# Side chains at the interface of a YoeB minibinder

Our target is YoeB, the ribonuclease toxin of a bacterial toxin-antitoxin system. The site we are looking at combines the edge of its N-terminal strand with the neighboring helices, a surface of hydrophobic side chains bordered by charged ones.

Here is the target: MRLVFSENAWEEYLYWQKTDRKVVQRINALIRDVQREPFEGIGKPEALKYALSGYWSRRINDEHRLVYRIEGDSILIAQMRYHY

And here is the starting design, a minibinder of 93 residues: QLPGGQWIEVTGDPDSPYFNPDIAYFIYRLLLERSIARFDASTDPAERRRLLDAMATYQRRSLALAADYVIDDEARRRADELEARFRARLAAQ

Predicted starting complex, target first:
Amino acid sequence: MRLVFSENAWEEYLYWQKTDRKVVQRINALIRDVQREPFEGIGKPEALKYALSGYWSRRINDEHRLVYRIEGDSILIAQMRYHY
Amino acid sequence: QLPGGQWIEVTGDPDSPYFNPDIAYFIYRLLLERSIARFDASTDPAERRRLLDAMATYQRRSLALAADYVIDDEARRRADELEARFRARLAAQ
């Protein structure tokens, strides 16, 4: 299993590490659950449409979403701040 | 435009400009947890042996990161739980 971040998602992870460690803990819990079961689980997983077809969303909290895609044995994290 | 640009793979290499010890530690813990789950699901002795070797590797790498870097306390607490799970499987062999 590989964990891969878009440039945007990488900067957002660093932002959360510096700003709010509880959000980092939630993001890590979501990633762990994506590894266990990519399309079902915590955070109300939802398949995205249109330009983001192939991506999925899980709720970090009311304001923020984890946006990710599965490619083989890789988890690609596209975004983790705001809605897409 | 989410899908464009460079993609950054999480790395345990401290010489990489993208090295982040907390993320690297998280990944080795995650790989350890996955290896335990696969071991529990497998009945193939050769696969079970390979998974035990993988568990040992991921545990050693996470300990090396924790020895050389300050790792978040919550992550270290979770590491103790996971180490106990790993040791239980090792002892059963």

Every structure and binding outcome we discuss is computed, not measured.

In the starting model, the binder's short strand pairs with the target's strand through backbone hydrogen bonds, while its first helix lies across the target's helices. We compare each variant with the best design so far, beginning with this one.

## Trial 1: E9W

Let's begin on the binder's strand, where Glu9 rests against target Arg2 and Val4 and forms a salt bridge with that arginine. Tryptophan here is predicted to be strongly deleterious. The binder no longer has a reliable placement, plausibly because a bulky, neutral ring cannot replace the charge pair.

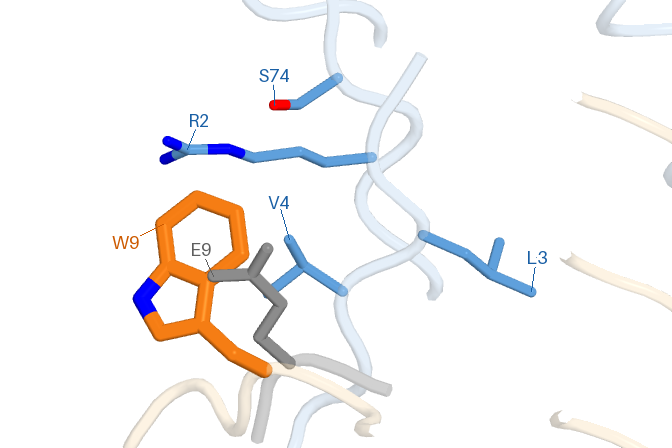
E9W beside target Arg2, Leu3 and Val4, with the old side chain gray, the new one orange and target residues blue. Each close-up shows one of several predicted models, with close polar atoms joined by dashes; the discussion ignores those that don't recur across predictions.

## Trial 2: F26H/E74Q

Phe26, on the binder's first helix, lies against target Asn28 and Ile31, and Glu74, on its third, meets target Gln25. With both replaced, the modelled interaction gets much weaker, and the docking is uncertain. Polar histidine may suit the patch around Ile31 poorly, though we cannot separate the two substitutions.

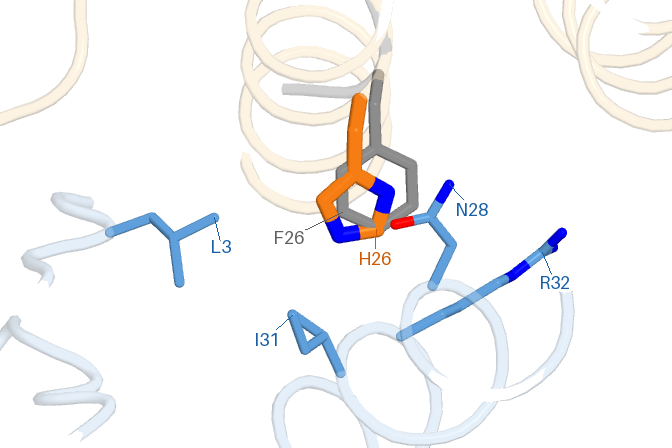
F26H with target Leu3, Asn28, Ile31 and Arg32.

## Trial 3: L2S/R34Y

The binder's loop residue Leu2 touches target Leu52. Its first-helix Arg34 contacts target Met1 and Gln35 and pairs with Asp73. This combination is predicted to be deleterious.

Serine makes no lasting contact, while tyrosine keeps the packing but loses the salt bridge. Contacts gained elsewhere, including a salt bridge from binder Asp22 to target Arg21, apparently do not compensate.

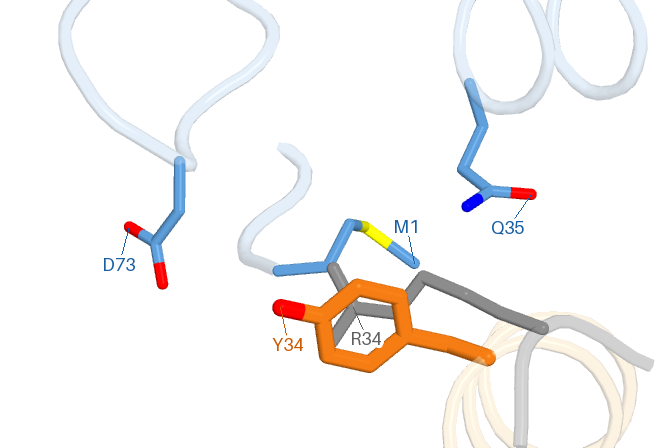
R34Y among target Met1, Gln35 and Asp73.

## Trial 4: E9A/R34V

Now binder Glu9 and Arg34, the partners of target Arg2 and Asp73, become alanine and valine. The modelled interaction weakens sharply, and no dependable complex emerges. Neither small, nonpolar side chain can form a salt bridge, so either loss, or both, could be responsible.

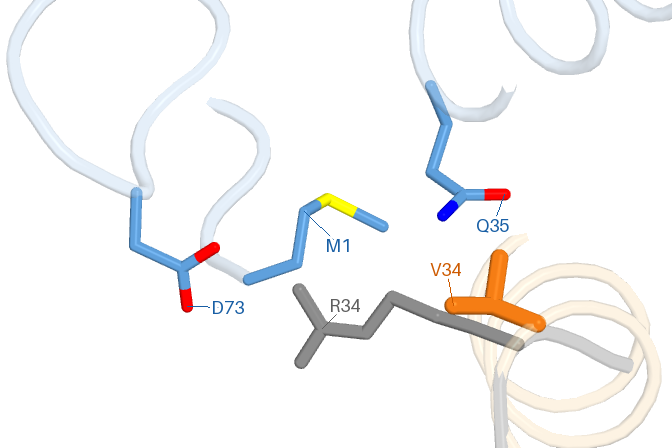
R34V laid onto the earlier design's pose, near target Met1, Gln35 and Asp73.

## Trial 5: I8E/R78L

Ile8, on the binder's strand, shares a backbone hydrogen bond with target Phe5 and leans on Glu7 and Trp10. Binder Arg78, in the third helix, sits near another positive charge, target Arg32. The pair is predicted to be highly deleterious.

The binding geometry is unresolved. We might suspect the glutamate, which would remove hydrophobic cover from target Trp10 and bring a negative charge beside Glu7.

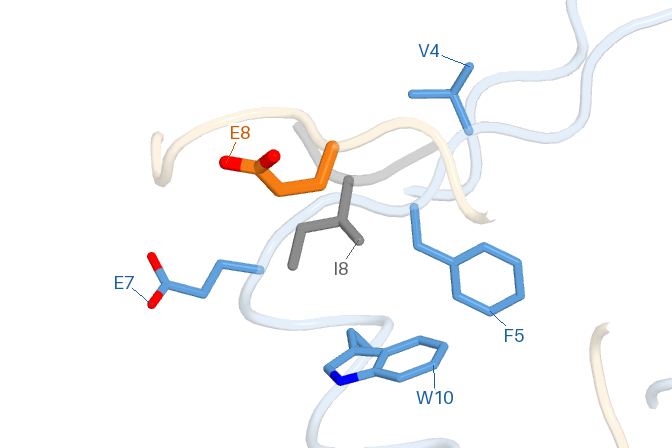
I8E with target Phe5, Glu7 and Trp10.

## Trial 6: R38V/D72P

Binder Arg38 only grazes target Asp73, while Asp72, in a binder loop, forms a salt bridge with target Arg21. Here the modelled interaction gets far weaker, with no trustworthy pose to inspect. Proline removes a charge and might distort the loop, but the valine may contribute too.

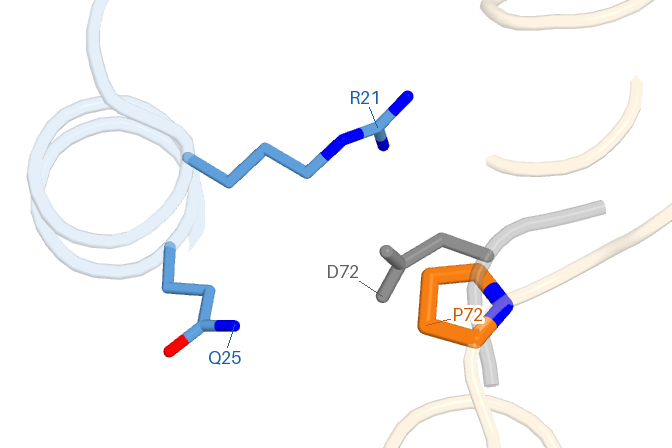
D72P superimposed on the earlier design's pose, with target Arg21 and Gln25.

## Trial 7: R78T

Still working from the starting design, we return to binder Arg78, next to target Arg32, and change it alone. Threonine is predicted to be beneficial, and R78T is carried forward.

The new side chain makes no persistent target contact, so the likely gain is relief of charge repulsion. Elsewhere, binder Leu2 picks up target Tyr55. Leucine would also have removed the charge, which strengthens our suspicion of I8E in trial 5.

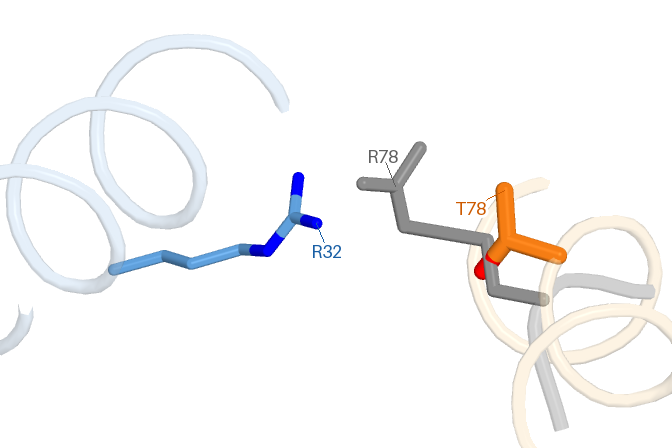
R78T opposite target Arg32.

## Trial 8: L2M

Binder Leu2 now lies against target Leu52 and Tyr55. Exchanging it for methionine is predicted to be neutral, so leucine stays. Methionine holds neither contact steadily, which suggests that this packing contributes little and that R34Y was the costlier part of trial 3.

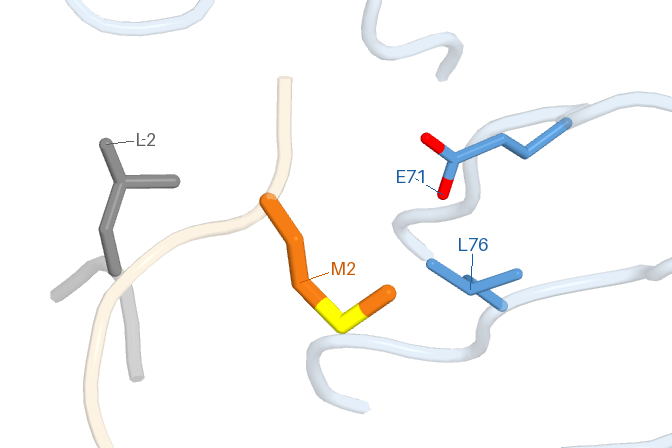
L2M with the old binder laid onto the new pose, near target Glu71 and Leu76.

## Trial 9: W7Y/Y18G

Trp7, on the binder's strand, spreads over target Val4, Phe5, Ser6, Leu76, Ile77 and Ala78. Tyr18, in a binder loop, touches target Trp10. The result is a much weaker modelled interaction.

Tyrosine retains only Val4, Phe5 and Ser6, and glycine scarcely reaches Trp10. Lost contacts alone do not tell us which substitution matters, and glycine might also act by loosening the loop.

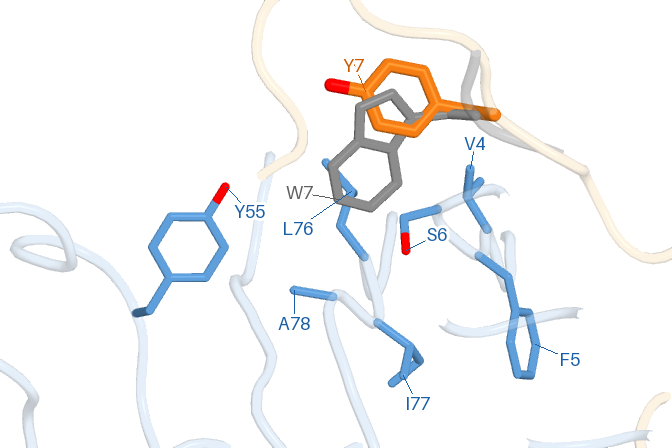
W7Y over target Val4, Phe5, Ser6, Leu76, Ile77 and Ala78.

## Trial 10: E74N

Next, binder Glu74, which rests on target Gln25, becomes asparagine. The prediction is deleterious, and we keep glutamate. Asparagine has no stable contact with the target, probably because it is too short to span the gap from the third helix.

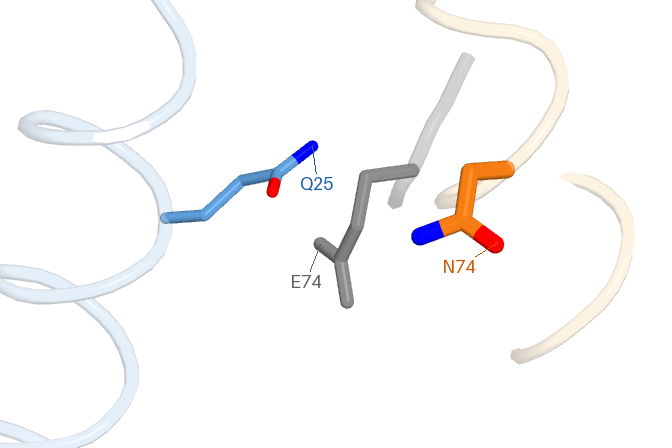
E74N and target Gln25.

## Trial 11: E9D/R34T

We revisit binder Glu9 and Arg34, with their salt bridges to target Arg2 and Asp73. With aspartate and threonine, the modelled interaction gets markedly weaker, and the binder cannot be placed with confidence. Aspartate preserves the charge but shortens the reach, whereas threonine gives up both. Either could explain the result.

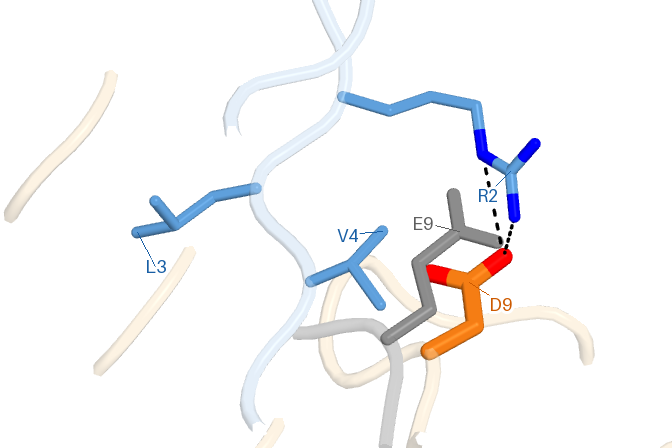
E9D alongside target Arg2, Leu3 and Val4.

## Trial 12: G5K/Y18V

Both positions are in binder loops, where Gly5 brushes target Glu7 and Tyr18 sits against target Trp10. Together, the substitutions are predicted to be strongly deleterious. No clear binding mode remains. Loop shape may be the issue, since lysine cannot adopt all of glycine's backbone angles and branched valine has preferences of its own.

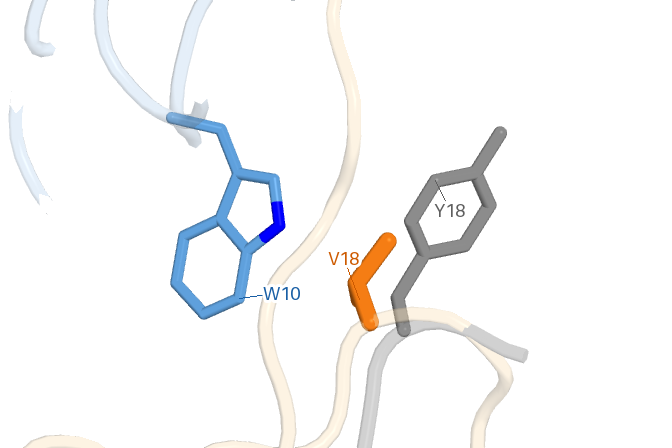
Y18V next to target Trp10.

## Trial 13: I23V/E33G

On the binder's first helix, Ile23 contacts target Trp10 and Tyr13, and Glu33 pairs with target Arg32. This variant's modelled interaction is far weaker.

Valine keeps both aromatic neighbors, but glycine loses the salt bridge and is also a poor helix former. That makes E33G the likelier cause, although it is not tested alone.

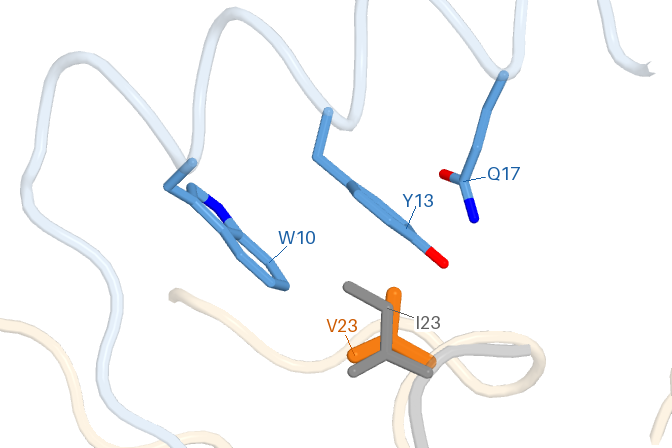
I23V with target Trp10, Tyr13 and Gln17.

## Trial 14: I27L/R29I

On the same binder helix, Ile27 touches target Leu3, while Arg29 has no consistent target partner. These substitutions are predicted to be strongly beneficial, and both join R78T in the best design so far.

The new side chains only skim the target, Leu27 at Leu3 and Ile29 at Arg32. But look at their neighbors: binder Phe26 gains target Leu3 and Arg32, and binder Leu30 gains target Ile31. The helix may be settling more snugly, perhaps helped by less positive charge near Arg32. The credit belongs to the pair.

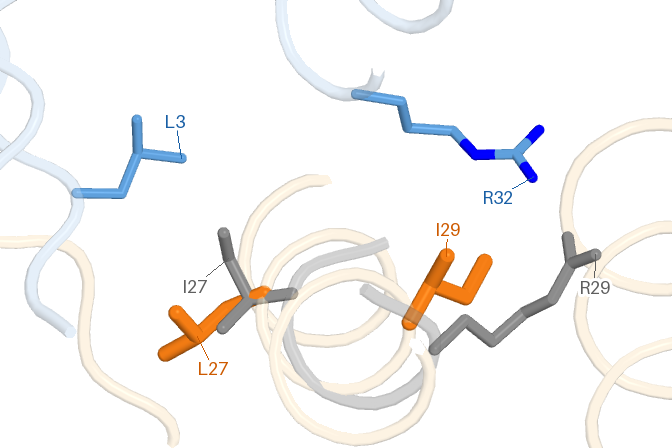
I27L/R29I with target Leu3 and Arg32.

## Trial 15: D72E

In this background, binder Asp72 makes only glancing contact with target Arg21 and Gln25. Glutamate leaves the modelled interaction essentially unchanged and is not adopted. The longer side chain does lie against Arg21 and form a salt bridge, so the contacts do not explain the lack of gain.

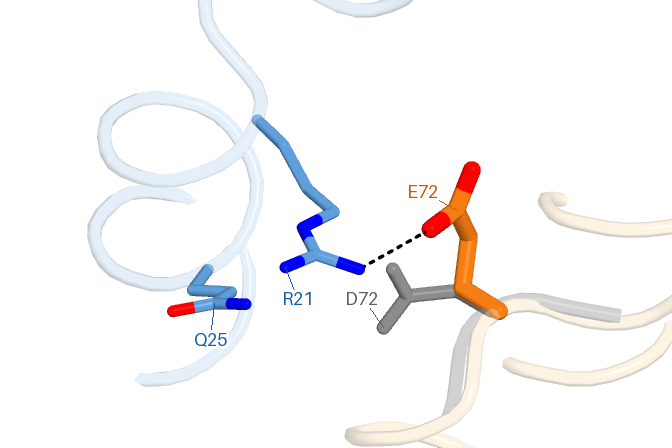
D72E near target Arg21 and Gln25.

## Trial 16: D68N

Asp68 sits on the binder's second helix, without a regular target contact. Its replacement by asparagine is predicted to be neutral, and aspartate remains. Asparagine does not engage the target either, as we might expect for a position outside the interface.

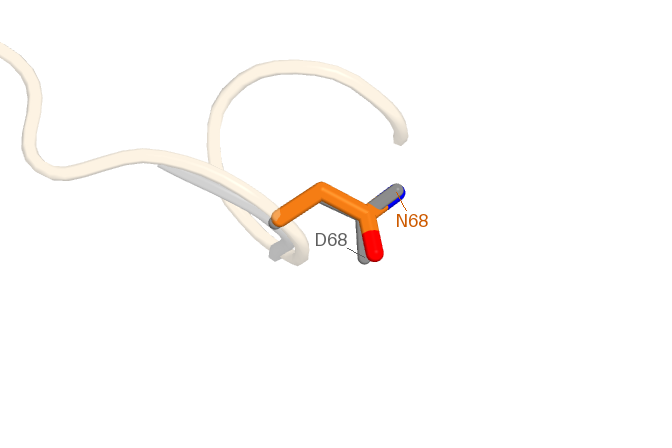
D68N, with no target residue close enough to be drawn.

## Trial 17: P3V/N20T

In the binder's loops, Pro3 just reaches target Ala78, while Asn20 rests on target Trp10 and hydrogen-bonds to Gln17. The modelled interaction gets much weaker, leaving no convincing arrangement of the two proteins. Threonine may be unable to reproduce the amide's hydrogen bond, and losing proline may make the N-terminal loop floppier.

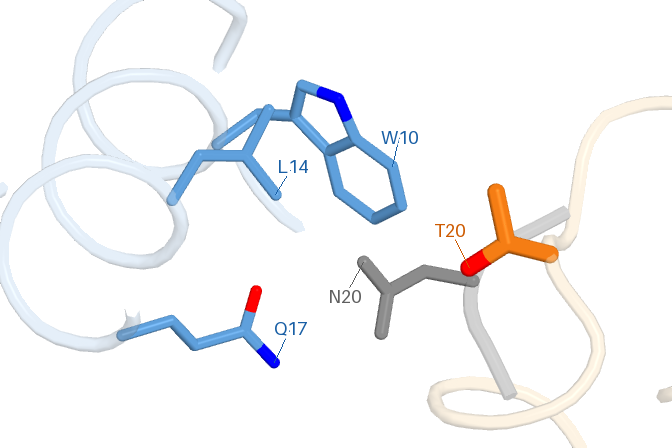
N20T placed on the earlier design's pose, with target Trp10, Leu14 and Gln17.

## Trial 18: I23A/L90R

Binder Ile23 lies against target Trp10 and Tyr13, and Leu90, on the binder's third helix, has no sustained target contact. The modelled interaction gets stronger, and we carry both substitutions forward.

Alanine keeps Trp10 but gives up Tyr13, the new arginine finds no steady partner, and binder Tyr18 loses its packing against target Trp10. These contacts do not account for the gain, and we cannot assign it to either substitution.

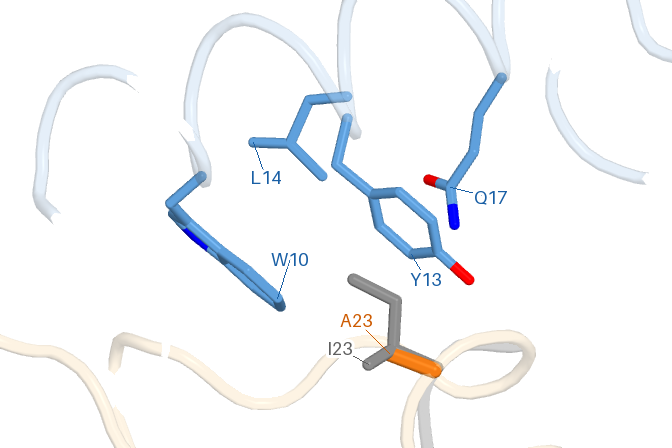
I23A among target Trp10, Tyr13, Leu14 and Gln17.

## Trial 19: W7T/R38K

Binder Trp7 covers target Val4, Phe5, Ser6, Leu76 and Ala78, and binder Arg38 lightly touches target Asp73. The pair is predicted to be neutral and is not kept.

Threonine contacts only Val4, and lysine has no lasting partner. The large ring therefore seems dispensable here, perhaps because threonine suits a strand. This points toward Y18G in trial 9, although both the background and the replacement for Trp7 differ.

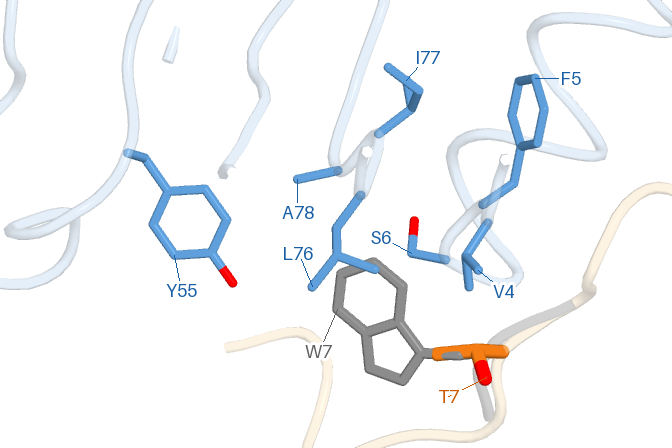
W7T with target Val4, Phe5, Ser6, Leu76 and Ala78.

## The design with I23A/I27L/R29I/R78T/L90R

The best design overall comes from trial 18, and its modelled interaction is far stronger than that of the start.

Here is its sequence: QLPGGQWIEVTGDPDSPYFNPDAAYFLYILLLERSIARFDASTDPAERRRLLDAMATYQRRSLALAADYVIDDEARRTADELEARFRARRAAQ

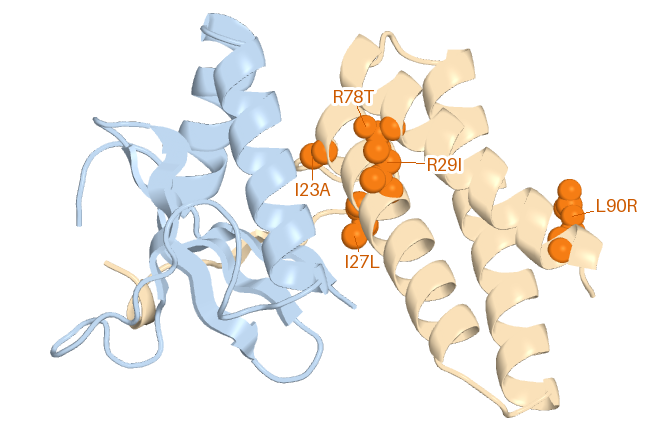
The whole final complex, with the target pale blue, the binder pale orange and side chains that differ from the start as orange spheres.

So what does YoeB want from a binder? The predictions favor backbone pairing from binder Gln6, Ile8 and Val10 to target Glu7, Phe5 and Leu3, with a hydrophobic side chain at binder position 8. They also favor a nonpolar helix face, where binder Phe26, Leu30 and Leu31 together cover target Met1, Leu3 and Ile31, supported by the binder's Leu27 and Ile29. Alanine suffices at binder position 23, and position 7 appears not to need a large ring.

Around that core, the favored designs keep long, complementary charges: binder Glu9 for target Arg2, binder Glu33 for target Arg32, and binder Arg34 for target Asp73. Binder Asn20 and Glu74 supply hydrogen bonds to target Gln17 and Gln25. Many of these preferences are inferred from paired substitutions, so the evidence is most direct for Glu9 and Glu74.

The predictions argue against a positive charge at binder position 78, facing target Arg32, and against shortening the polar side chains that reach across the interface. More tentatively, they disfavor an acid at binder position 8 and substitutions that could reshape the binder's loops, such as glycine or valine at position 18 or proline at position 72.